Minibinder design against Stentor coeruleus programmed cell death protein 5

The starting design is a 94-residue helical minibinder that lays its second and third helices against programmed cell death protein 5 from Stentor coeruleus. All structures and binding effects described here come from computation, and none has been measured.

Target sequence: MEQFTNPEIKRMQEENAKAAEEQREMLLTQILTPQAKERLGRVALVKEEKAREVEKTLLTLAMNRQLPGKVSEDQLIAMLEKAETSQKSLKIVRRKGFDSDSDDLEGL

Starting binder sequence: SSRRRSSRSRRNRRLYRRLFRRLKRLYRSIQRALRRMKKGGGSDEEEIEYLEQQVENIKILIDIAEDLNDGDLPQLQRIIRFARRLLRRLRARQ

The binder sits mainly along the target helix that runs through Glu15 to Gln30. From binder helix 2, Glu47 and Tyr50 hydrogen-bond to target Asn16, Gln54 and Asn57 to target Gln23, and Leu61 rests against target Met26 and Leu27. From helix 3, Gln75, Arg78 and Phe82 also meet target Met26. Salt bridges lie toward both ends: binder Arg85 and Arg89 pair with target Glu22 and Glu15, binder Asp63 and Asp67 with target Arg65, and binder Asp70 with target Lys70.

All mutations are in the binder. Each variant is compared with the parent sequence, meaning the best design up to that point.

Variant 1. Asp44Leu and Asp63Tyr together are predicted to weaken binding greatly. Asp44, in a loop, has no lasting contact with the target, while Asp63 in helix 2 forms a salt bridge with target Arg65. The variant cannot be placed reliably on the target. Losing the charge pair is a plausible cause, but the two mutations are not tested separately.

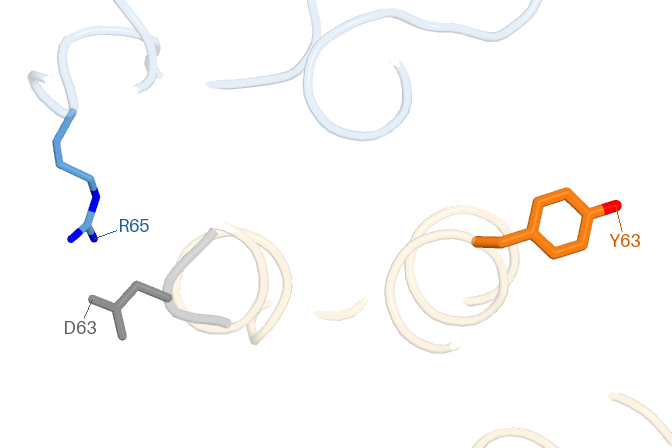
Asp63Tyr near target Arg65, overlaid on the parent's pose, with the old side chain gray, the new one orange and target residues blue. These views use one predicted model apiece and draw its polar contacts as dashes; the discussion ignores those that don't recur across predictions.

Variant 2. Gln75Leu, in helix 3, outperforms the parent in silico. Glutamine hydrogen-bonds to the backbone of target Met26 and leans on Thr29 and Gln30. Leucine gives up that bond and makes nonpolar contact with the same target residues. Covering this partly greasy patch seems to be worth more than the hydrogen bond. Leu75 joins the parent sequence.

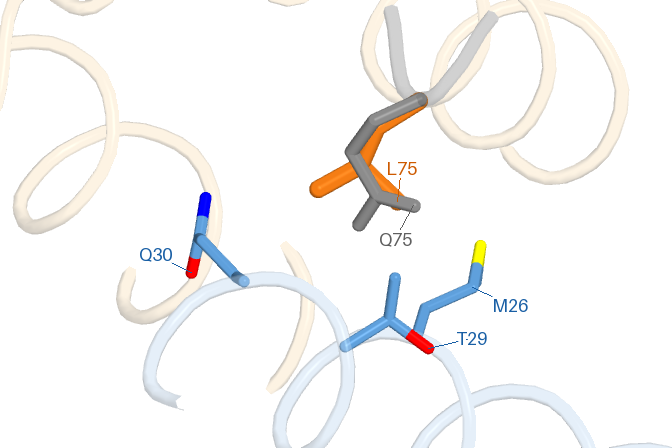
Gln75Leu with target Met26, Thr29 and Gln30.

Variant 3. Ile79Phe is predicted to weaken binding sharply. Ile79, in helix 3, only grazes target Met26 and Gln30, and with phenylalanine no dependable binding arrangement emerges. The ring may be too large for a space beside the central contacts. Ile79 stays.

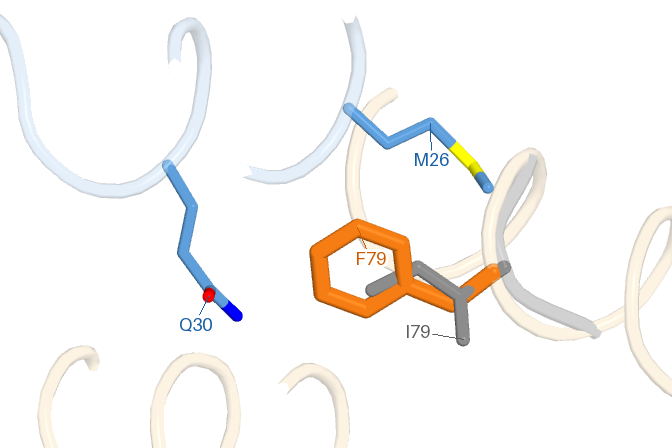
Ile79Phe overlaid on the parent's pose, with target Met26 and Gln30.

Variant 4. With Phe82Tyr, the design underperforms badly in silico. Phe82 in helix 3 lies across target Ala19, Glu22, Gln23 and Met26. Tyrosine adds only a hydroxyl, yet the placement of the binder becomes uncertain. The hydroxyl may lack room, or may be buried without a hydrogen-bond partner. The parent keeps Phe82.

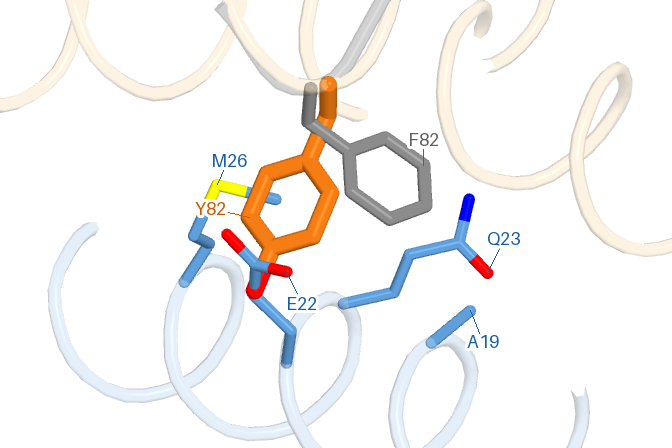
Phe82Tyr overlaid on the parent's pose, with target Ala19, Glu22, Gln23 and Met26.

Variant 5. Leu75Gly is predicted to weaken binding by a wide margin. Leucine's contacts with target Met26, Thr29 and Gln30 disappear, and glycine has no side chain to replace them. Glycine also tends to destabilize helices, so the loss may reflect both an uncovered patch and a looser helix 3. Leu75 is retained.

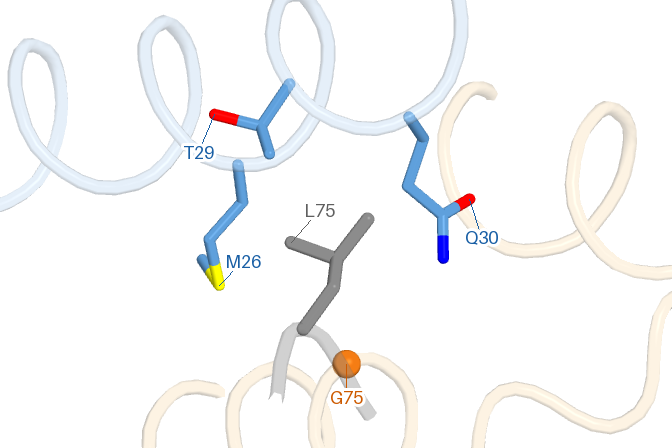
Leu75Gly with target Met26, Thr29 and Gln30.

Variant 6. The combination of Asp44Ser and Glu47Gln underperforms in silico. Loop residue Asp44 just brushes target Glu2, and serine makes no persistent contact. In helix 2, Glu47 hydrogen-bonds to target Asn16, whereas glutamine rests against target Met12 instead. The lost bond could explain the decline, although Asp44Ser may contribute. Neither mutation is kept.

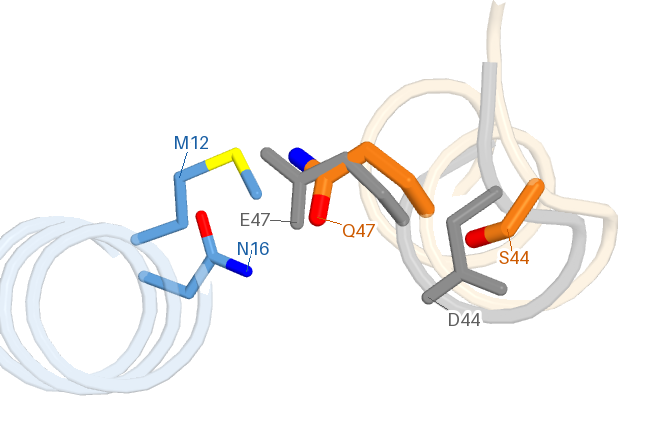
Glu47Gln and Asp44Ser with target Met12 and Asn16, the parent overlaid on the variant's pose.

Variant 7. Arg85Phe is predicted to weaken binding severely. Arg85 in helix 3 forms a salt bridge with target Glu22, and the phenylalanine variant has no trustworthy placement. A neutral ring cannot replace that charge pairing, which probably helps hold the helix in register. Arg85 remains.

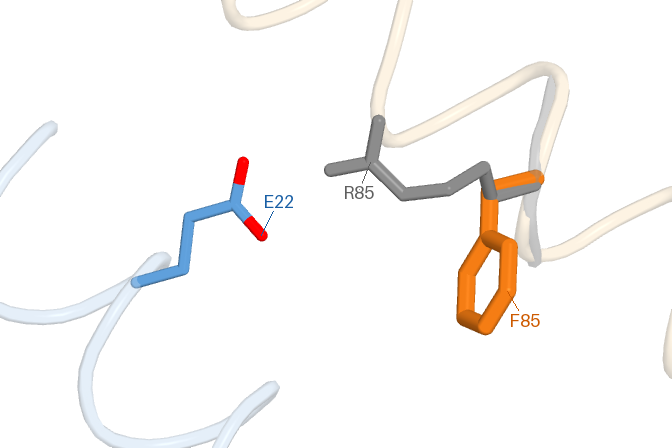
Arg85Phe overlaid on the parent's pose, with target Glu22.

Variant 8. Leu61Met, in helix 2, is predicted to strengthen binding. Leucine touches target Met26 and Leu27, with a backbone hydrogen bond to Gln30. Methionine preserves these interactions and extends its packing to target Gln23 and Gln30. Its longer, unbranched side chain probably follows the target surface more closely. Met61 is carried forward with Leu75.

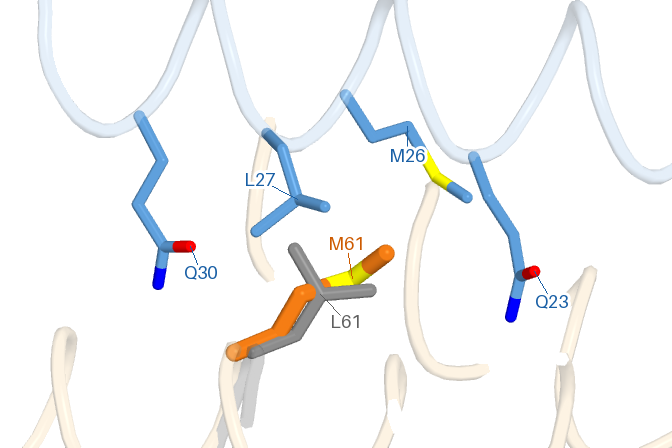
Leu61Met with target Gln23, Met26, Leu27 and Gln30.

Variant 9. Ala65Gln with Arg85Pro underperforms heavily in silico. In helix 2, Ala65 scarcely reaches target Gln30, and glutamine forms a hydrogen bond to it. In helix 3, proline abolishes the salt bridge to target Glu22. Elsewhere, binder Asp72 gains a salt bridge with target Lys70, and binder Asp63 loses its packing against target Arg65. Proline is the likelier culprit, since it disrupts helices and variant 7 also suffers without Arg85, but Ala65Gln is never tested alone. Both are dropped.

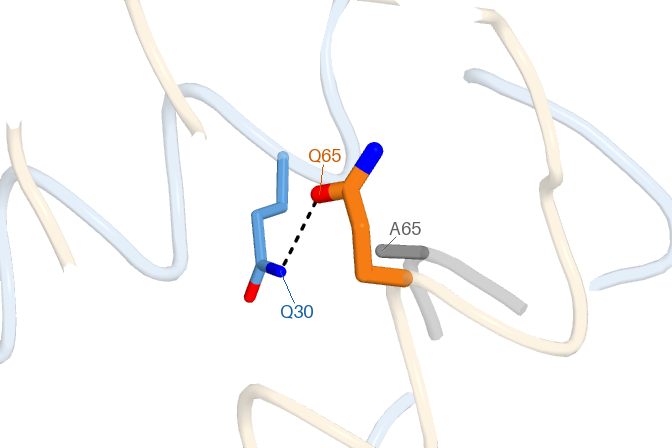
Ala65Gln with target Gln30.

Variant 10. Leu75Phe and Phe82Ala together are predicted to weaken binding drastically. In the parent, Leu75 covers target Met26, Thr29 and Gln30, while Phe82 covers target Ala19, Glu22, Gln23 and Met26. The variant yields no reliable complex. Crowding at position 75 or a cavity at position 82 could each unseat helix 3, and their shares cannot be separated. The parent is unchanged.

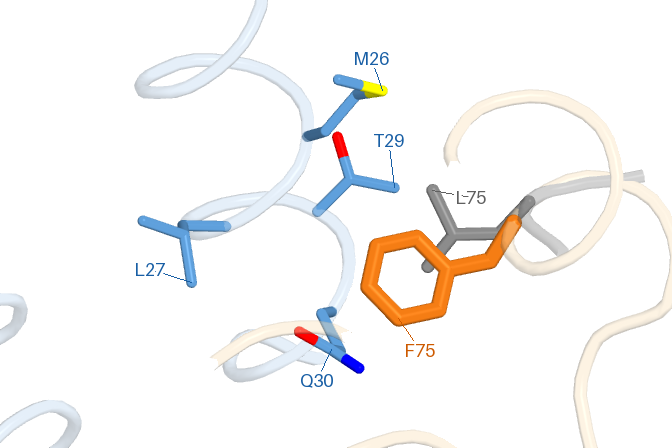
Leu75Phe overlaid on the parent's pose, with target Met26, Leu27, Thr29 and Gln30.

Variant 11. Asn57Glu with Arg89Tyr performs about as well as the parent in silico. In helix 2, Asn57 hydrogen-bonds to target Gln23, whereas glutamate forms a salt bridge with target Arg24 and also touches target Leu27 and Leu59. In helix 3, Arg89 hydrogen-bonds to target Asn16, whereas tyrosine lies against Met12, Gln13 and Asn16. The binder shifts as a whole: its Glu47, Gln54 and Lys59 gain contacts with target Gln13, Ala20 and Met63 respectively, while its Tyr50 leaves target Asn16 and its Gln54 leaves target Gln23. Gains and losses appear to cancel, and the parent stands.

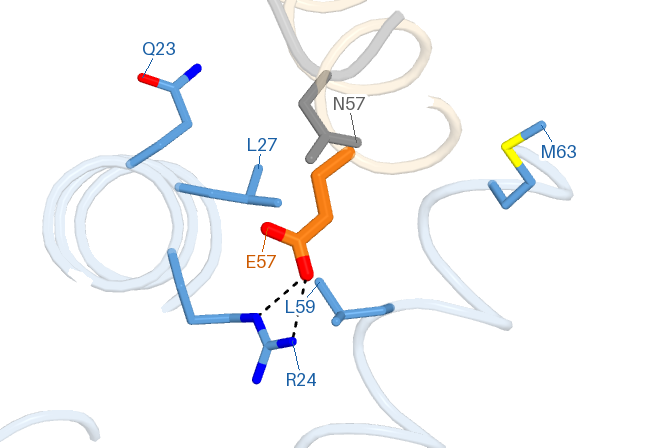
Asn57Glu with target Gln23, Arg24, Leu27, Leu59 and Met63.

Variant 12. On its own, Asn57Ile is predicted to weaken binding considerably. Isoleucine cannot make asparagine's hydrogen bond to target Gln23, and the binder's position is left unresolved. Glutamate in variant 11 also loses that bond but finds a charged partner, which suggests that this helix 2 position needs some polar interaction. Asn57 stays.

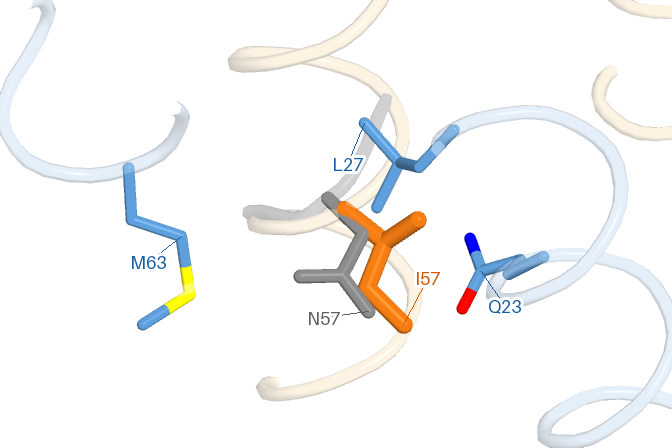
Asn57Ile overlaid on the parent's pose, with target Gln23, Leu27 and Met63.

Variant 13. Ile79Lys underperforms by a large margin in silico. Isoleucine's light touch on target Met26 and Gln30 is lost, and the binder moves. Along helix 2, Tyr50 and Gln54 lose their packing against target Asn16 and Gln23, and Met61 loses its backbone hydrogen bond to target Gln30. Taken with variant 3, this suggests that Ile79 supports the interface or the binder's fold in a way that neither a ring nor a charge can. It is kept.

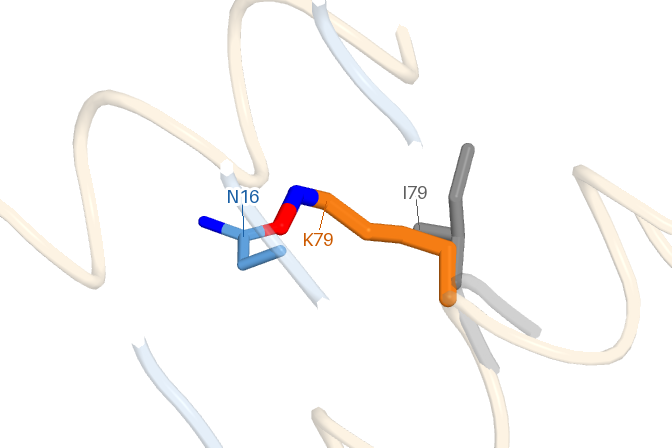
Ile79Lys with target Asn16, the parent overlaid on the variant's pose.

Variant 14. Leu51Phe, in helix 2, is predicted to weaken binding greatly. Leu51 has no stable contact with the target, yet the variant cannot be positioned with any certainty. The interface contacts do not explain this result. Leu51 remains.

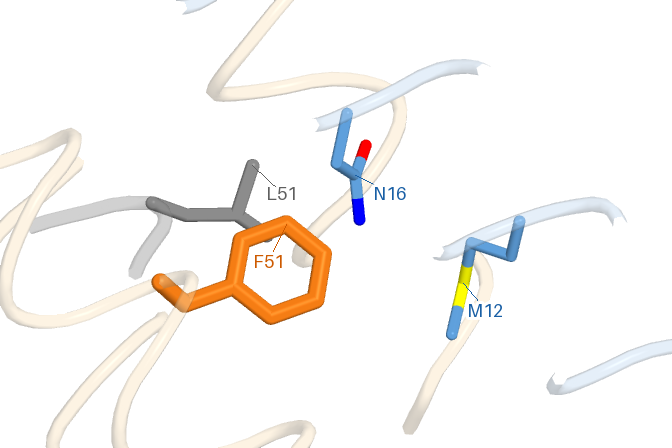
Leu51Phe with target Met12 and Asn16.

Variant 15. Leu51Ala also underperforms severely in silico. Again there is no target contact to lose, and again no dependable complex forms. With both a larger and a smaller side chain faring poorly, one possibility is that leucine fits the binder's own core and keeps its helices aligned. The parent retains it.

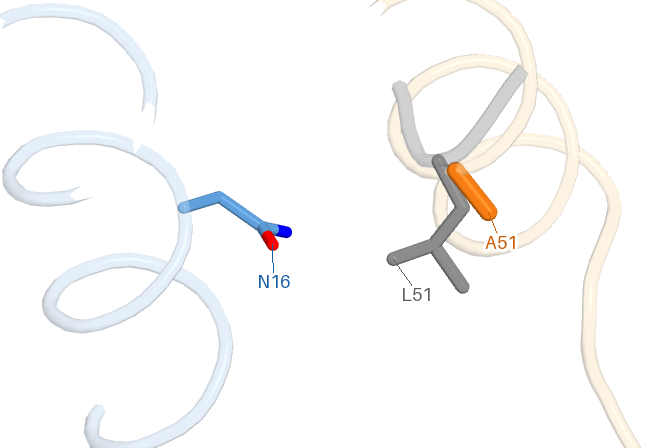
Leu51Ala overlaid on the parent's pose, with target Asn16.

Variant 16. For Met61Phe, the result is much weaker predicted binding. Phenylalanine keeps the contacts with target Leu27 and Gln30, including the backbone hydrogen bond, but loses those with Gln23 and Met26. Further along helix 2, packing against target Arg65 passes from Asp63 to Asp67. Both leucine and methionine reach target Met26, so the rigid ring seems to be the wrong shape for this spot. Met61 stays.

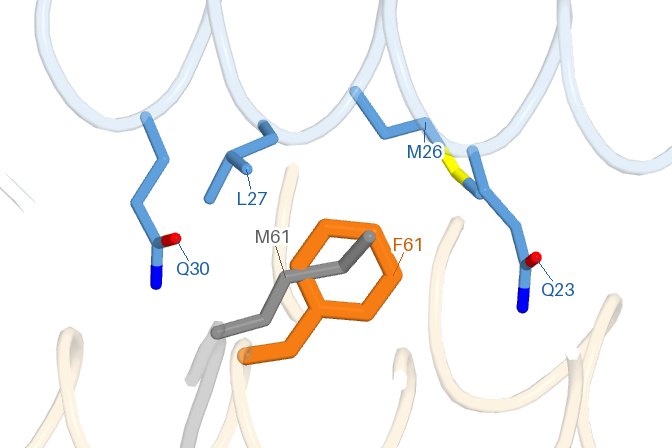
Met61Phe with target Gln23, Met26, Leu27 and Gln30.

Variant 17. Ile60Leu and Leu68Gln, both in helix 2, together outperform the parent in silico. Ile60 touches target Met63, while leucine also reaches target Leu27, Ala62 and Arg65. Leu68 lies against target Gly69 and Lys70, while glutamine keeps the Lys70 contact and hydrogen-bonds to the backbone of target Gln30. Binder Gln54 also gains contact with target Ala19. Broader packing and the new bond could both help, and neither mutation can be credited alone. Both enter the parent sequence.

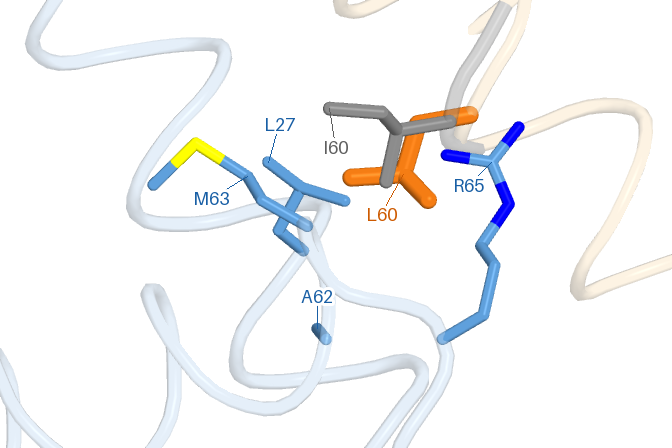
Ile60Leu with target Leu27, Ala62, Met63 and Arg65.

Variant 18. Asp67Glu leaves predicted binding essentially unchanged. Although Asp67 in helix 2 pairs with target Arg65 in the starting design, it has no sustained target contact in the current parent. Glutamate carries the same charge on a longer side chain and finds no partner either. Asp67 is kept.

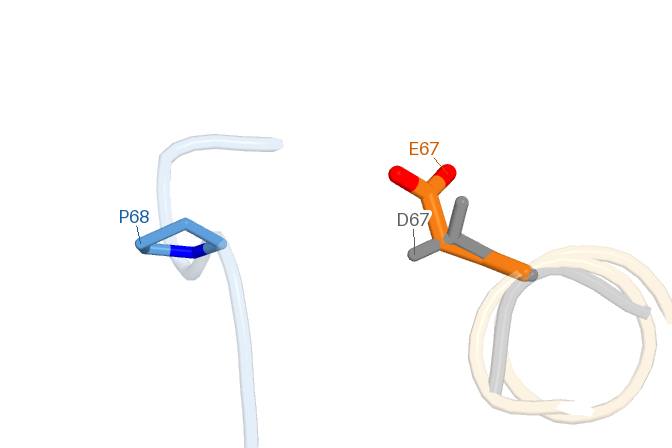
Asp67Glu with target Pro68.

The best design overall is variant 17, which carries Ile60Leu, Leu61Met, Leu68Gln and Gln75Leu. It far outperforms the starting design in silico, and its interface is modelled with confidence.

Final binder sequence: SSRRRSSRSRRNRRLYRRLFRRLKRLYRSIQRALRRMKKGGGSDEEEIEYLEQQVENIKLMIDIAEDQNDGDLPLLQRIIRFARRLLRRLRARQ

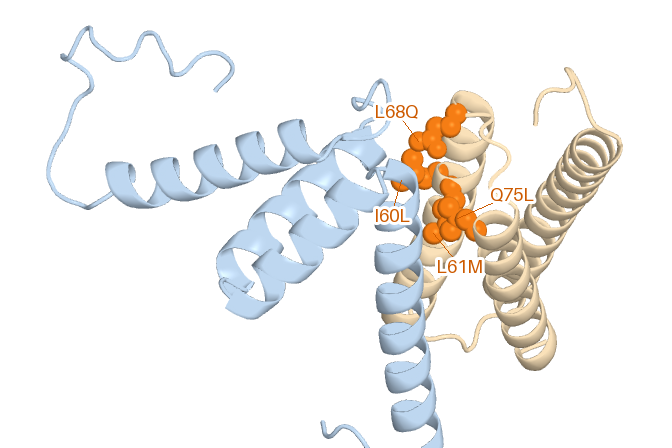
The whole final complex, with the target pale blue, the binder pale orange and side chains that differ from the start shown as orange spheres.

Against this target, the predictions favor close nonpolar packing around its Met26 and Leu27. The preferred binder residues are flexible methionine at 61, leucine at 75 and phenylalanine at 82, with isoleucine beside them at 79. Leucine at 60, reaching toward target Met63, and glutamine at 68, bonding to the target's Gln30 backbone, are favored as a pair.

Around that center, the predictions favor polar partners: binder Arg85 for target Glu22, and a polar residue at 57, such as asparagine for target Gln23. Binder Glu47 and Asp63, which meet target Asn16 and Arg65, also look worth keeping, although each is changed only alongside another mutation. Position 67 accepts either acidic residue.

The predictions argue against phenylalanine at 61 or 79, lysine at 79, tyrosine at 82, glycine at 75, and nonpolar replacements at 57 or 85. They also favor leaving Leu51 in place, even though it makes no lasting contact with the target.